User: The target is the 16S rRNA methyltransferase RsmD from Pseudomonadota: MKISGGKYRGKSLFSPQSEAVRPTSDRMREAVFNILRSRLGFDLSDKVFYDVFAGSGAMGLEALSQGFGSVYFFDTDTATLQKNLKLFPNEAARAHVVCGDILQLRPLDAPADVLFMDAPYNKGLTEKALLRLGAGAFLRDGALCLVEVEKNEKCLLPPAFELLDERRYGLAKLIIARFKA

The starting design is a 75-residue minibinder: MRRYRRLRGYSEEESQRRWVLGMYKQFAYLQERYGIEKAFEVLDRTEELIEKNPELEYTEAGQIILKEFEKEYKR

This is the structural model for those sequences.
């Protein structure tokens, strides 16, 4: 896995070898940030990014490289993420690891402008996590939400999330929505 | 493995839809009245009941658990 743009373009990341993890391609990661630049503009320094079910942290680390003001990584297993964060020693003040189950966490004082979520496929976690994030005041009104699911997964958004688009990237599908508080 | 059990007389897709819509409706009711933590507690108990009684639709199981919860909460 490699950072696709920004300050750390081309930097290689550690990847899990034997986890039951959905593949997130470099192509999808690049597409996510093309979408974000298009909708949010060039200056992201005042924006908060949430990487939920962060895994290796590839998406959140890309957000740091692309200039988000702060990035929060949520996962119950942060081992690979912590190894990757050591590759970014100058970003410690902007990178926040939240080790815990998103379904049990209290809202943070820094609500997200952008949510990326990549829950384990076909386990019903996407819907429950969206309920928690929306109802728990985790998201700023108008937050842009990018949700990765398996290409054939039927994911019904909670009412607070307005569907904007869906895009397919190989075996994955990216759902793009806007949160309305 | 699929989380949502196929209901008798419904396709897998429609069973998933009924489960998810039932969950959203119950969550909205509970969150407004009892807060997010209690809402998730009831959802978890509802899922547990369905696992033990797979013929129940979400709304049926949800009403059973809601009655139990509301008696406990008022105590």
């Amino acid at each position: 896995m490699k950072i696709s743009g920004g300050k750390y373009r081309g930097k290689s990341l550690f990847s899990p070898q034997s986890e039951a993890v959905r593949p997130t391609s470099d192509r999808m990661r690049e597409a996510v940030f093309n979408i974000l630049r298009s909708r949010l503009g060039f200056d992201l320094s005042d924006k908060v990014f949430y990487d939920v079910f962060a895994g290796s942290g590839a998406m959140g680390l890309e957000a740091l490289s692309q200039g988000f003001g702060s990035v929060y990584f949520f996962d119950t297993d942060t081992a690979t993420l912590q190894k990757n964060l050591k590759l970014f020693p100058n970003e410690a003040a902007r990178a926040h690891v939240v080790c815990g189950d998103i379904l049990q966490l209290r809202p943070l004082d820094a609500p997200a402008d952008v949510l990326f979520m990549d829950a384990p496929y076909n386990k019903g976690l996407t819907e429950k996590a969206l309920l928690r994030l929306g109802a728990g005041a985790f998201l700023r009104d108008g937050a842009l939400c990018l949700v990765e699911v398996e290409k054939n997964e039927k994911c019904l958004l909670p009412p607070a999330f307005e569907l904007l688009d869906e895009r397919r990237y190989g075996l994955a599908k990216l759902i793009i929505a806007r949160f309305k508080a | 493995m699929r989380r949502y059990r196929r209901l008798r007389g419904y396709s897998e897709e429609e069973s998933q839809r009924r489960w998810v819509l039932g969950m959203y409706k119950q969550f909205a009711y509970l969150q407004e009245r009892y807060g997010i933590e209690k809402a998730f507690e009831v959802l978890d108990r509802t899922e547990e009941l369905i696992e033990k009684n797979p013929e129940l639709e979400y709304t049926e199981a949800g009403q059973i658990i809601l009655k139990e919860f509301e008696k406990e909460y008022k105590r």

Where do they meet?

Reply: Binder helices 1 and 2 lie against a target helix bearing E127, K128, L131, R132 and A135. The binder also reaches target loops at K123, K154 and L156 to P158. All structures and outcomes here are computed predictions, not measurements.

User: What does R3Y+E47R do?

Reply: Binder loop residue R3 hydrogen bonds to the backbone of target K123, and E47 in helix 2 forms a salt bridge with target K128. The pair is predicted to destabilize the complex greatly, and no reliable pose emerges. Reversing the charge beside K128 may be responsible, though the two substitutions cannot be separated.

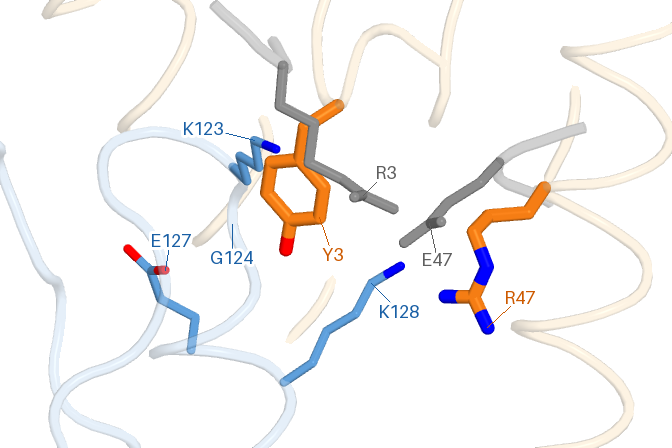
R3Y+E47R near target K123, G124, E127 and K128, with old side chains gray, new ones orange and target residues blue. These views use one predicted model apiece and draw its polar contacts as dashes; only those that persist from model to model count as bonds in the text.

User: And W19Y?

Reply: W19, in binder helix 1, has no lasting contact with the target. The design ranks better and becomes the parent sequence, on which further substitutions are made. Y19 makes no consistent contact either, and binder I36 loses touch with target R132, so the contacts don't explain the gain.

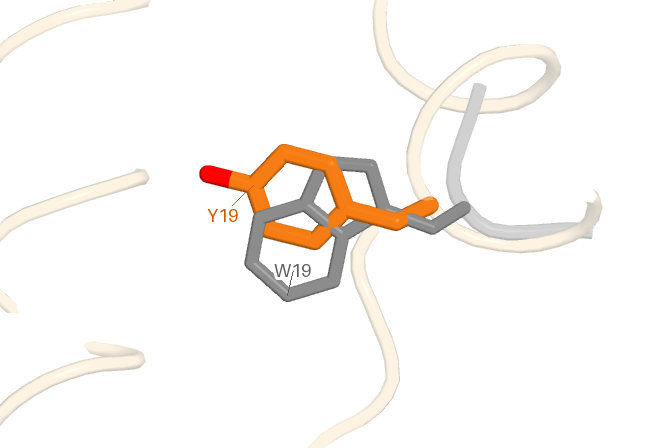
W19Y, with no target residue near enough to draw.

User: How does E13D+E37L fare?

Reply: Binder E13 in helix 1 grazes target K154, while E37 in helix 2 forms a salt bridge with target R132. Together they are predicted to impair binding, so neither substitution is kept. D13 rests against K154 and binder I36 regains R132, but L37 finds no partner. The lost salt bridge is a plausible cause, though not an isolated one.

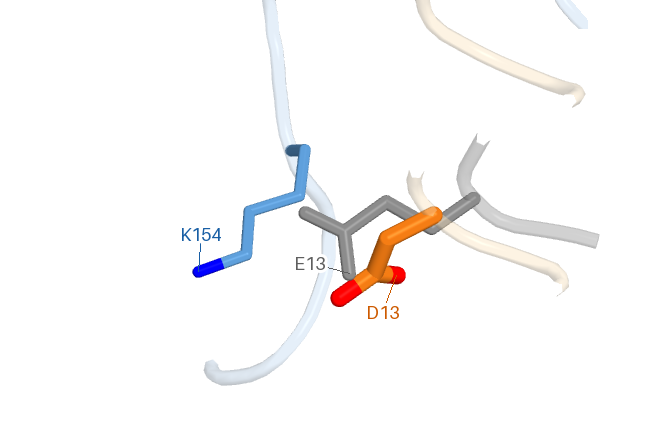
E13D beside target K154.

User: What about F27Y?

Reply: F27, in binder helix 1, lies against target L131 and A135. This substitution is predicted to be helpful and joins the parent sequence. Y27 keeps L131 but loses A135 in this model. The ring still offers leucine a nonpolar face, but no contact shows what the hydroxyl adds.

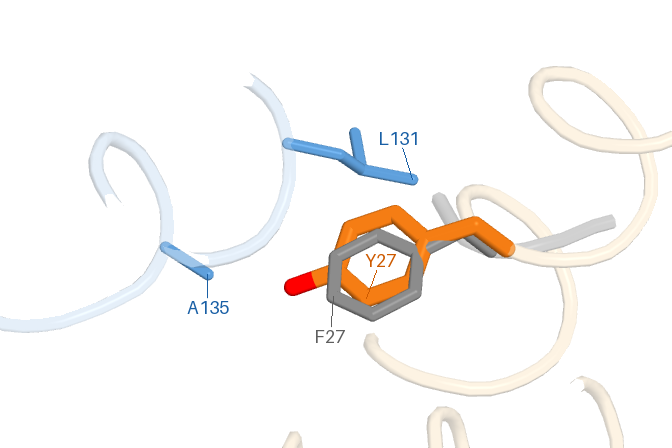
F27Y with target L131 and A135.

User: What happens with M23Q?

Reply: In the parent sequence, M23 of helix 1 nestles against target E127 and K128. The design ranks far worse. Q23 only brushes K128, and a new contact between binder R3 and target G124 does not compensate. Methionine probably covers the carbon stems of these charged residues, a job poorly suited to a polar amide.

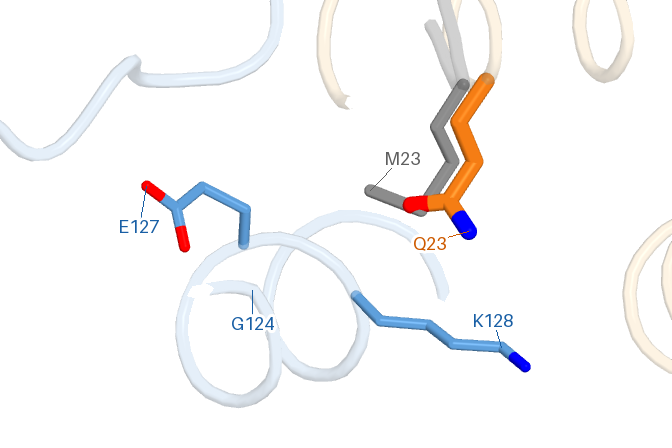
M23Q near target G124, E127 and K128.

User: And T59S?

Reply: T59 sits in binder helix 3, without a regular target partner. The substitution is predicted to be harmless but no improvement, so the parent sequence stays. S59 is also off the interface, which may be why losing a methyl group matters little.

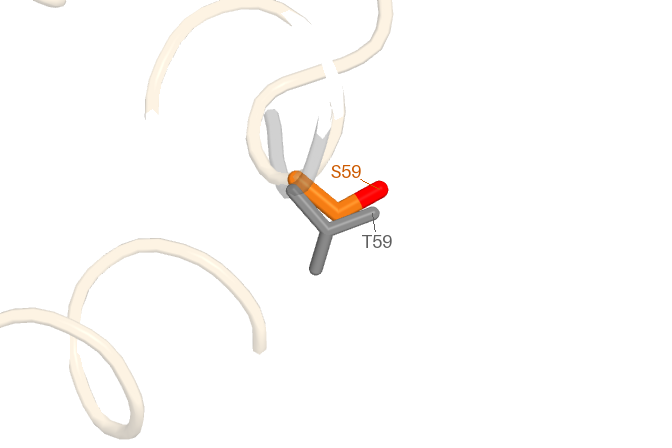
T59S, with no target residue within drawing range.

User: What does Y24N do?

Reply: Y24, in binder helix 1, touches target E127, L131, L156, L157 and P158, and hydrogen bonds to the L156 backbone. Asparagine is predicted to be very harmful here, and the binder can no longer be placed with confidence. It is probably too short and polar to fill this largely hydrophobic space between helix and loop.

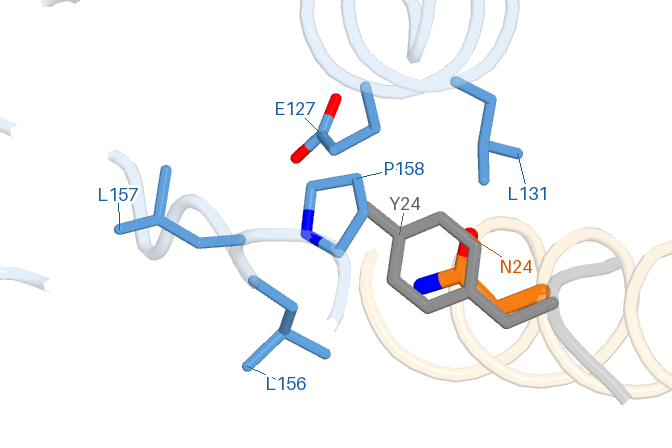
Y24N among target E127, L131, L156, L157 and P158.

User: How about R17K?

Reply: R17, in binder helix 1, leans on target L156. The design ranks about the same and is not carried forward. K17 keeps that contact, suggesting that either long side chain can lay its carbon stem against the leucine.

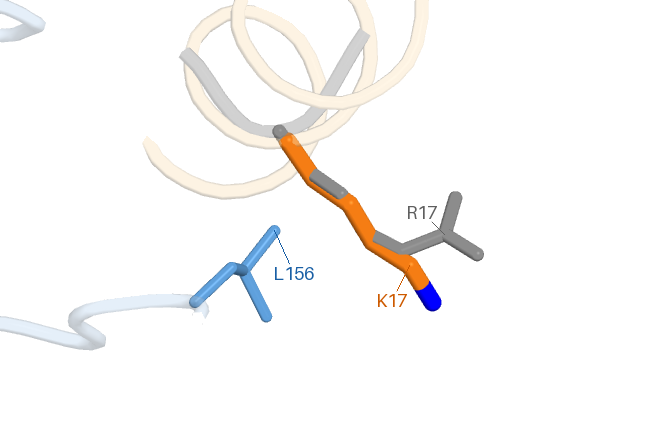
R17K beside target L156.

User: What comes of F40H?

Reply: From binder helix 2, F40 presses against target K128, L131 and R132. Histidine is predicted to impair binding severely, leaving no dependable pose. Its smaller, more polar ring likely makes a poor partner for the leucine and the nonpolar stretches of lysine and arginine.

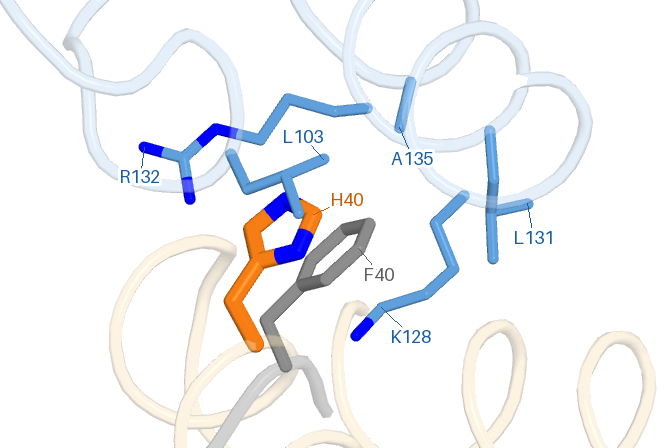
F40H with target L103, K128, L131, R132 and A135.

User: And Q16E+E47N?

Reply: Binder Q16 in helix 1 touches target K123, and binder E47 pairs with target K128. This design ranks far worse. E16 keeps K123 and hydrogen bonds to the target G124 backbone, but sits near the like charges of target E127 and E153. N47 scarcely reaches K128, while binder Y27 and F40 pick up target A135. Repulsion, the missing salt bridge or both could outweigh the added contacts.

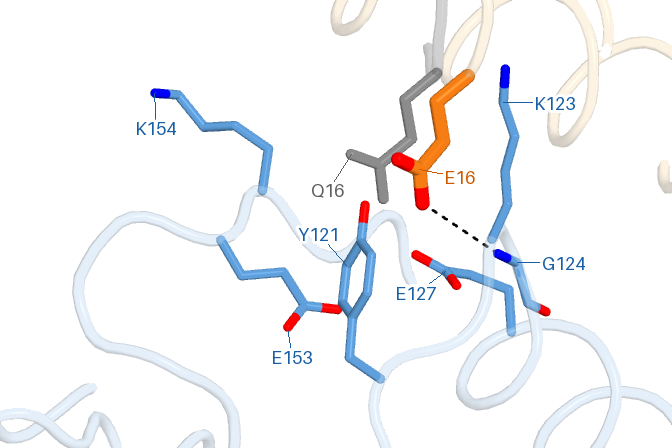
Q16E near target Y121, K123, G124, E127, E153 and K154.

User: What about Y24F+E47N?

Reply: Binder Y24 lies between the target helix and loop, bonded to the L156 backbone, and binder E47 has its salt bridge to K128. The combination is predicted to destabilize the complex strongly. F24 retains the ring's contacts but lacks the hydrogen bond, N47 only skims K128, and binder R17 comes off L156. Sharing E47N with the previous design casts suspicion on the lost salt bridge, but the missing hydroxyl may matter too.

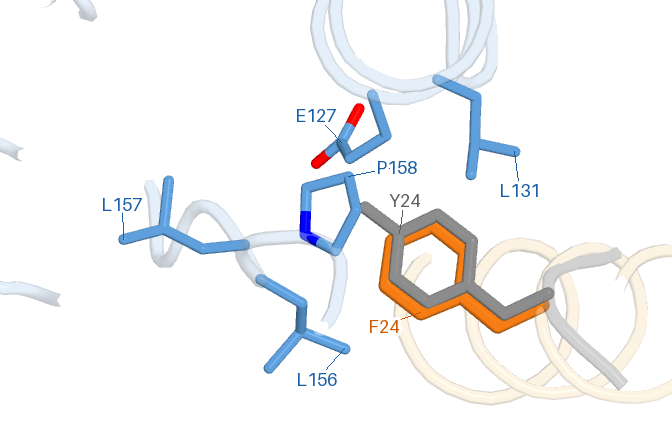
Y24F among target E127, L131, L156, L157 and P158.

User: How does L7Q+I36M do?

Reply: L7, in a binder loop, has no persistent target contact, and I36 in helix 2 touches target A135. The pair is predicted to improve binding, and both enter the parent sequence. Q7 stays off the target, while M36 reaches G136 as well as A135. The longer, flexible methionine may settle better over these small residues, although Q7 could also contribute.

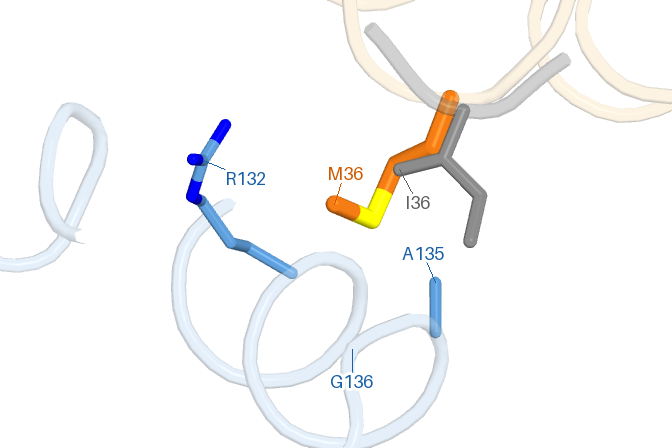
I36M with target R132, A135 and G136.

User: And M23K?

Reply: Binder M23 still rests on target E127 and K128. Lysine is predicted to be very harmful, and gives no trustworthy pose. It might have paired with E127, but it also brings a positive charge toward K128. Taken with M23Q, this suggests the position needs nonpolar packing despite its charged neighbors.

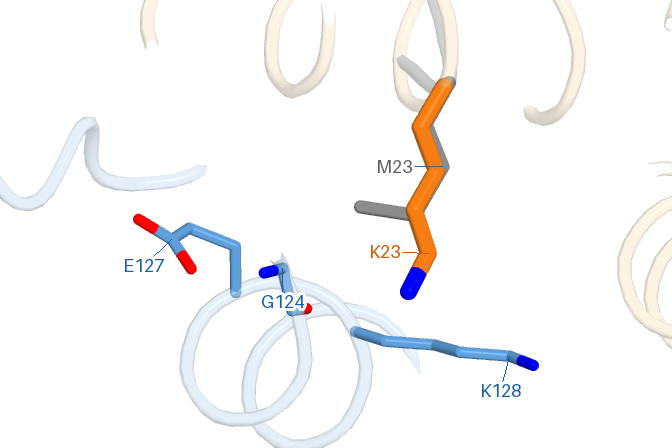
M23K laid onto the earlier design's pose, near target G124, E127 and K128.

User: What happens with E13P+Y24K?

Reply: Binder E13 lies against target K154, and binder Y24 occupies its niche by L131 and L156. The design ranks far worse, and its placement is uncertain. Proline may disturb helix 1, and lysine puts a charge where an aromatic ring meets hydrophobic residues. Either could be enough.

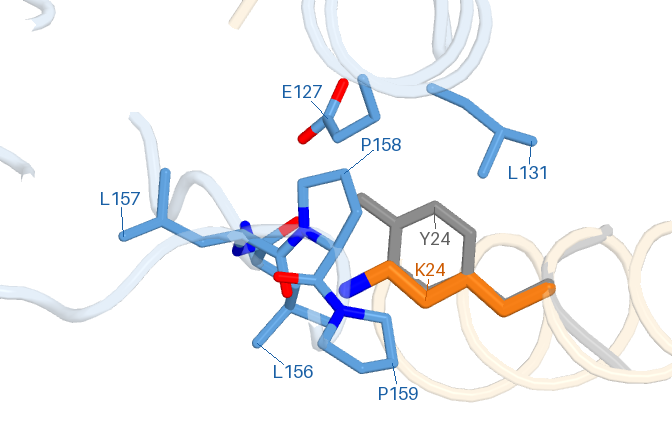
Y24K laid onto the earlier design's pose, with target E127, L131, L156, L157, P158 and P159.

User: What about Y24G?

Reply: Binder Y24 spans from target E127 and L131 to the L156 to P158 loop. Glycine is predicted to destabilize the complex greatly, with no convincing pose to inspect. Removing the side chain presumably forfeits both its packing and its hydrogen bond, and glycine may loosen the helix as well.

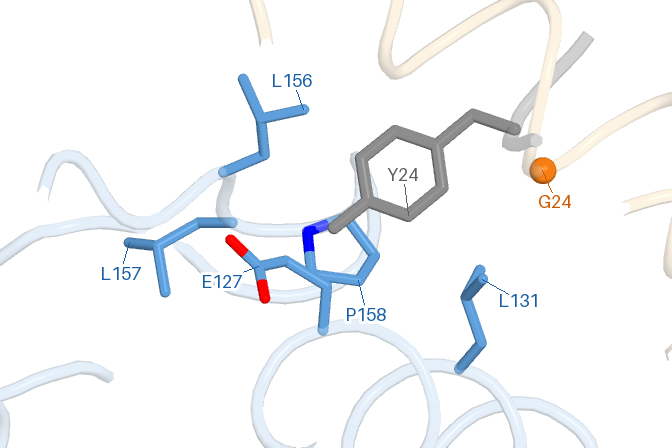
Y24G among target E127, L131, L156, L157 and P158.

User: How does E13W fare?

Reply: Binder E13 contacts target K154. Tryptophan is predicted to leave binding about unchanged, so the parent sequence is retained. The pose shifts, with W13 meeting target Y121, N152 and E153, and binder R8 also reaching Y121. The new packing may simply offset what the old arrangement provides.

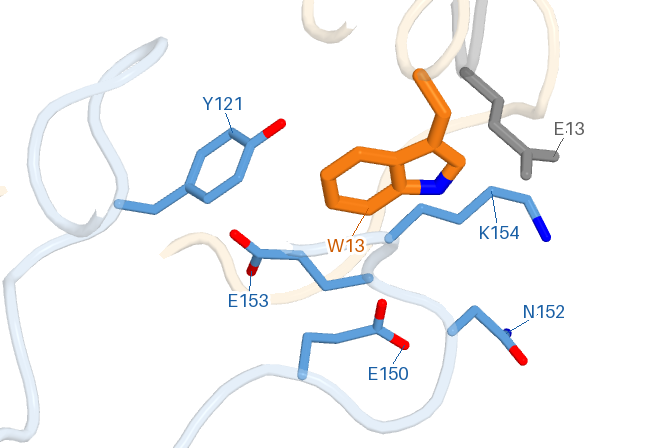
E13W near target Y121, E150, N152, E153 and K154.

User: And E13R?

Reply: Again the substitution replaces the binder glutamate next to target K154. It ranks worse and is dropped. The binder shifts position, and R13 hydrogen bonds to the backbone of target N152. Since uncharged tryptophan is tolerated, a positive charge near K154 is a likelier problem than the loss of the acid.

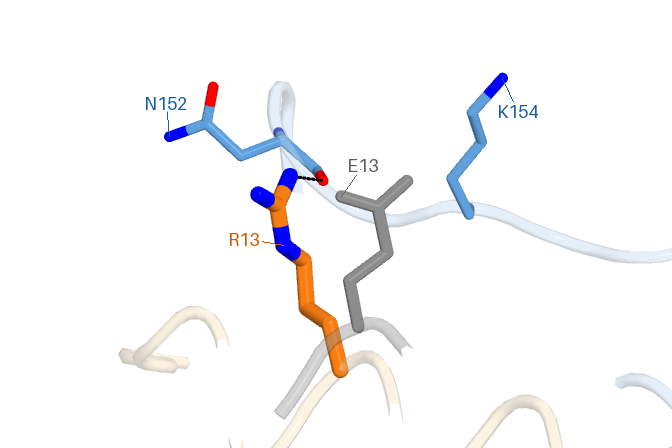
E13R with target N152 and K154.

User: Which design is best overall?

Reply: The one carrying L7Q+W19Y+F27Y+I36M, which ranks far better than the start: MRRYRRQRGYSEEESQRRYVLGMYKQYAYLQERYGMEKAFEVLDRTEELIEKNPELEYTEAGQIILKEFEKEYKR

Its interface is predicted with confidence. In this model binder Y19 touches target K123, binder S15 hydrogen bonds to that same lysine, and binder Y27 meets both L131 and A135.

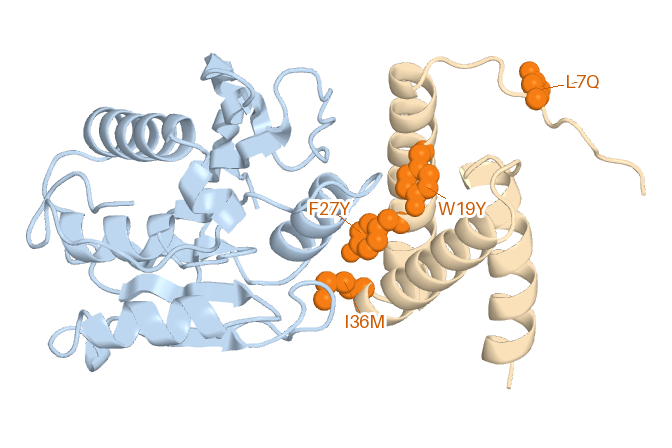
The whole final complex, with the target pale blue, the binder pale orange and side chains that differ from the start as orange spheres.

User: What does this target want from a binder?

Reply: The predictions favor a nonpolar center built on binder positions 23, 24 and 40. That means methionine along target E127 and K128, tyrosine between target L131 and the L156 loop with a hydrogen bond to the backbone, and phenylalanine against target K128, L131 and R132. Nearby, they favor tyrosine at binder positions 19 and 27, for unclear reasons, and possibly methionine at 36 over target A135 and G136.

Around that center, the favored design keeps acids facing the target's basic residues: E37 for R132, and D44 and E47 for K128. This evidence is less direct, because E37 and E47 change only alongside other positions and D44 is never varied.

The predictions argue against polar or charged replacements at binder positions 23 and 40, giving up the ring at 24, and a positive charge at 13. Conservative substitutions at 17 and 59 make little difference, and extra contacts at the edge do not by themselves improve predicted binding.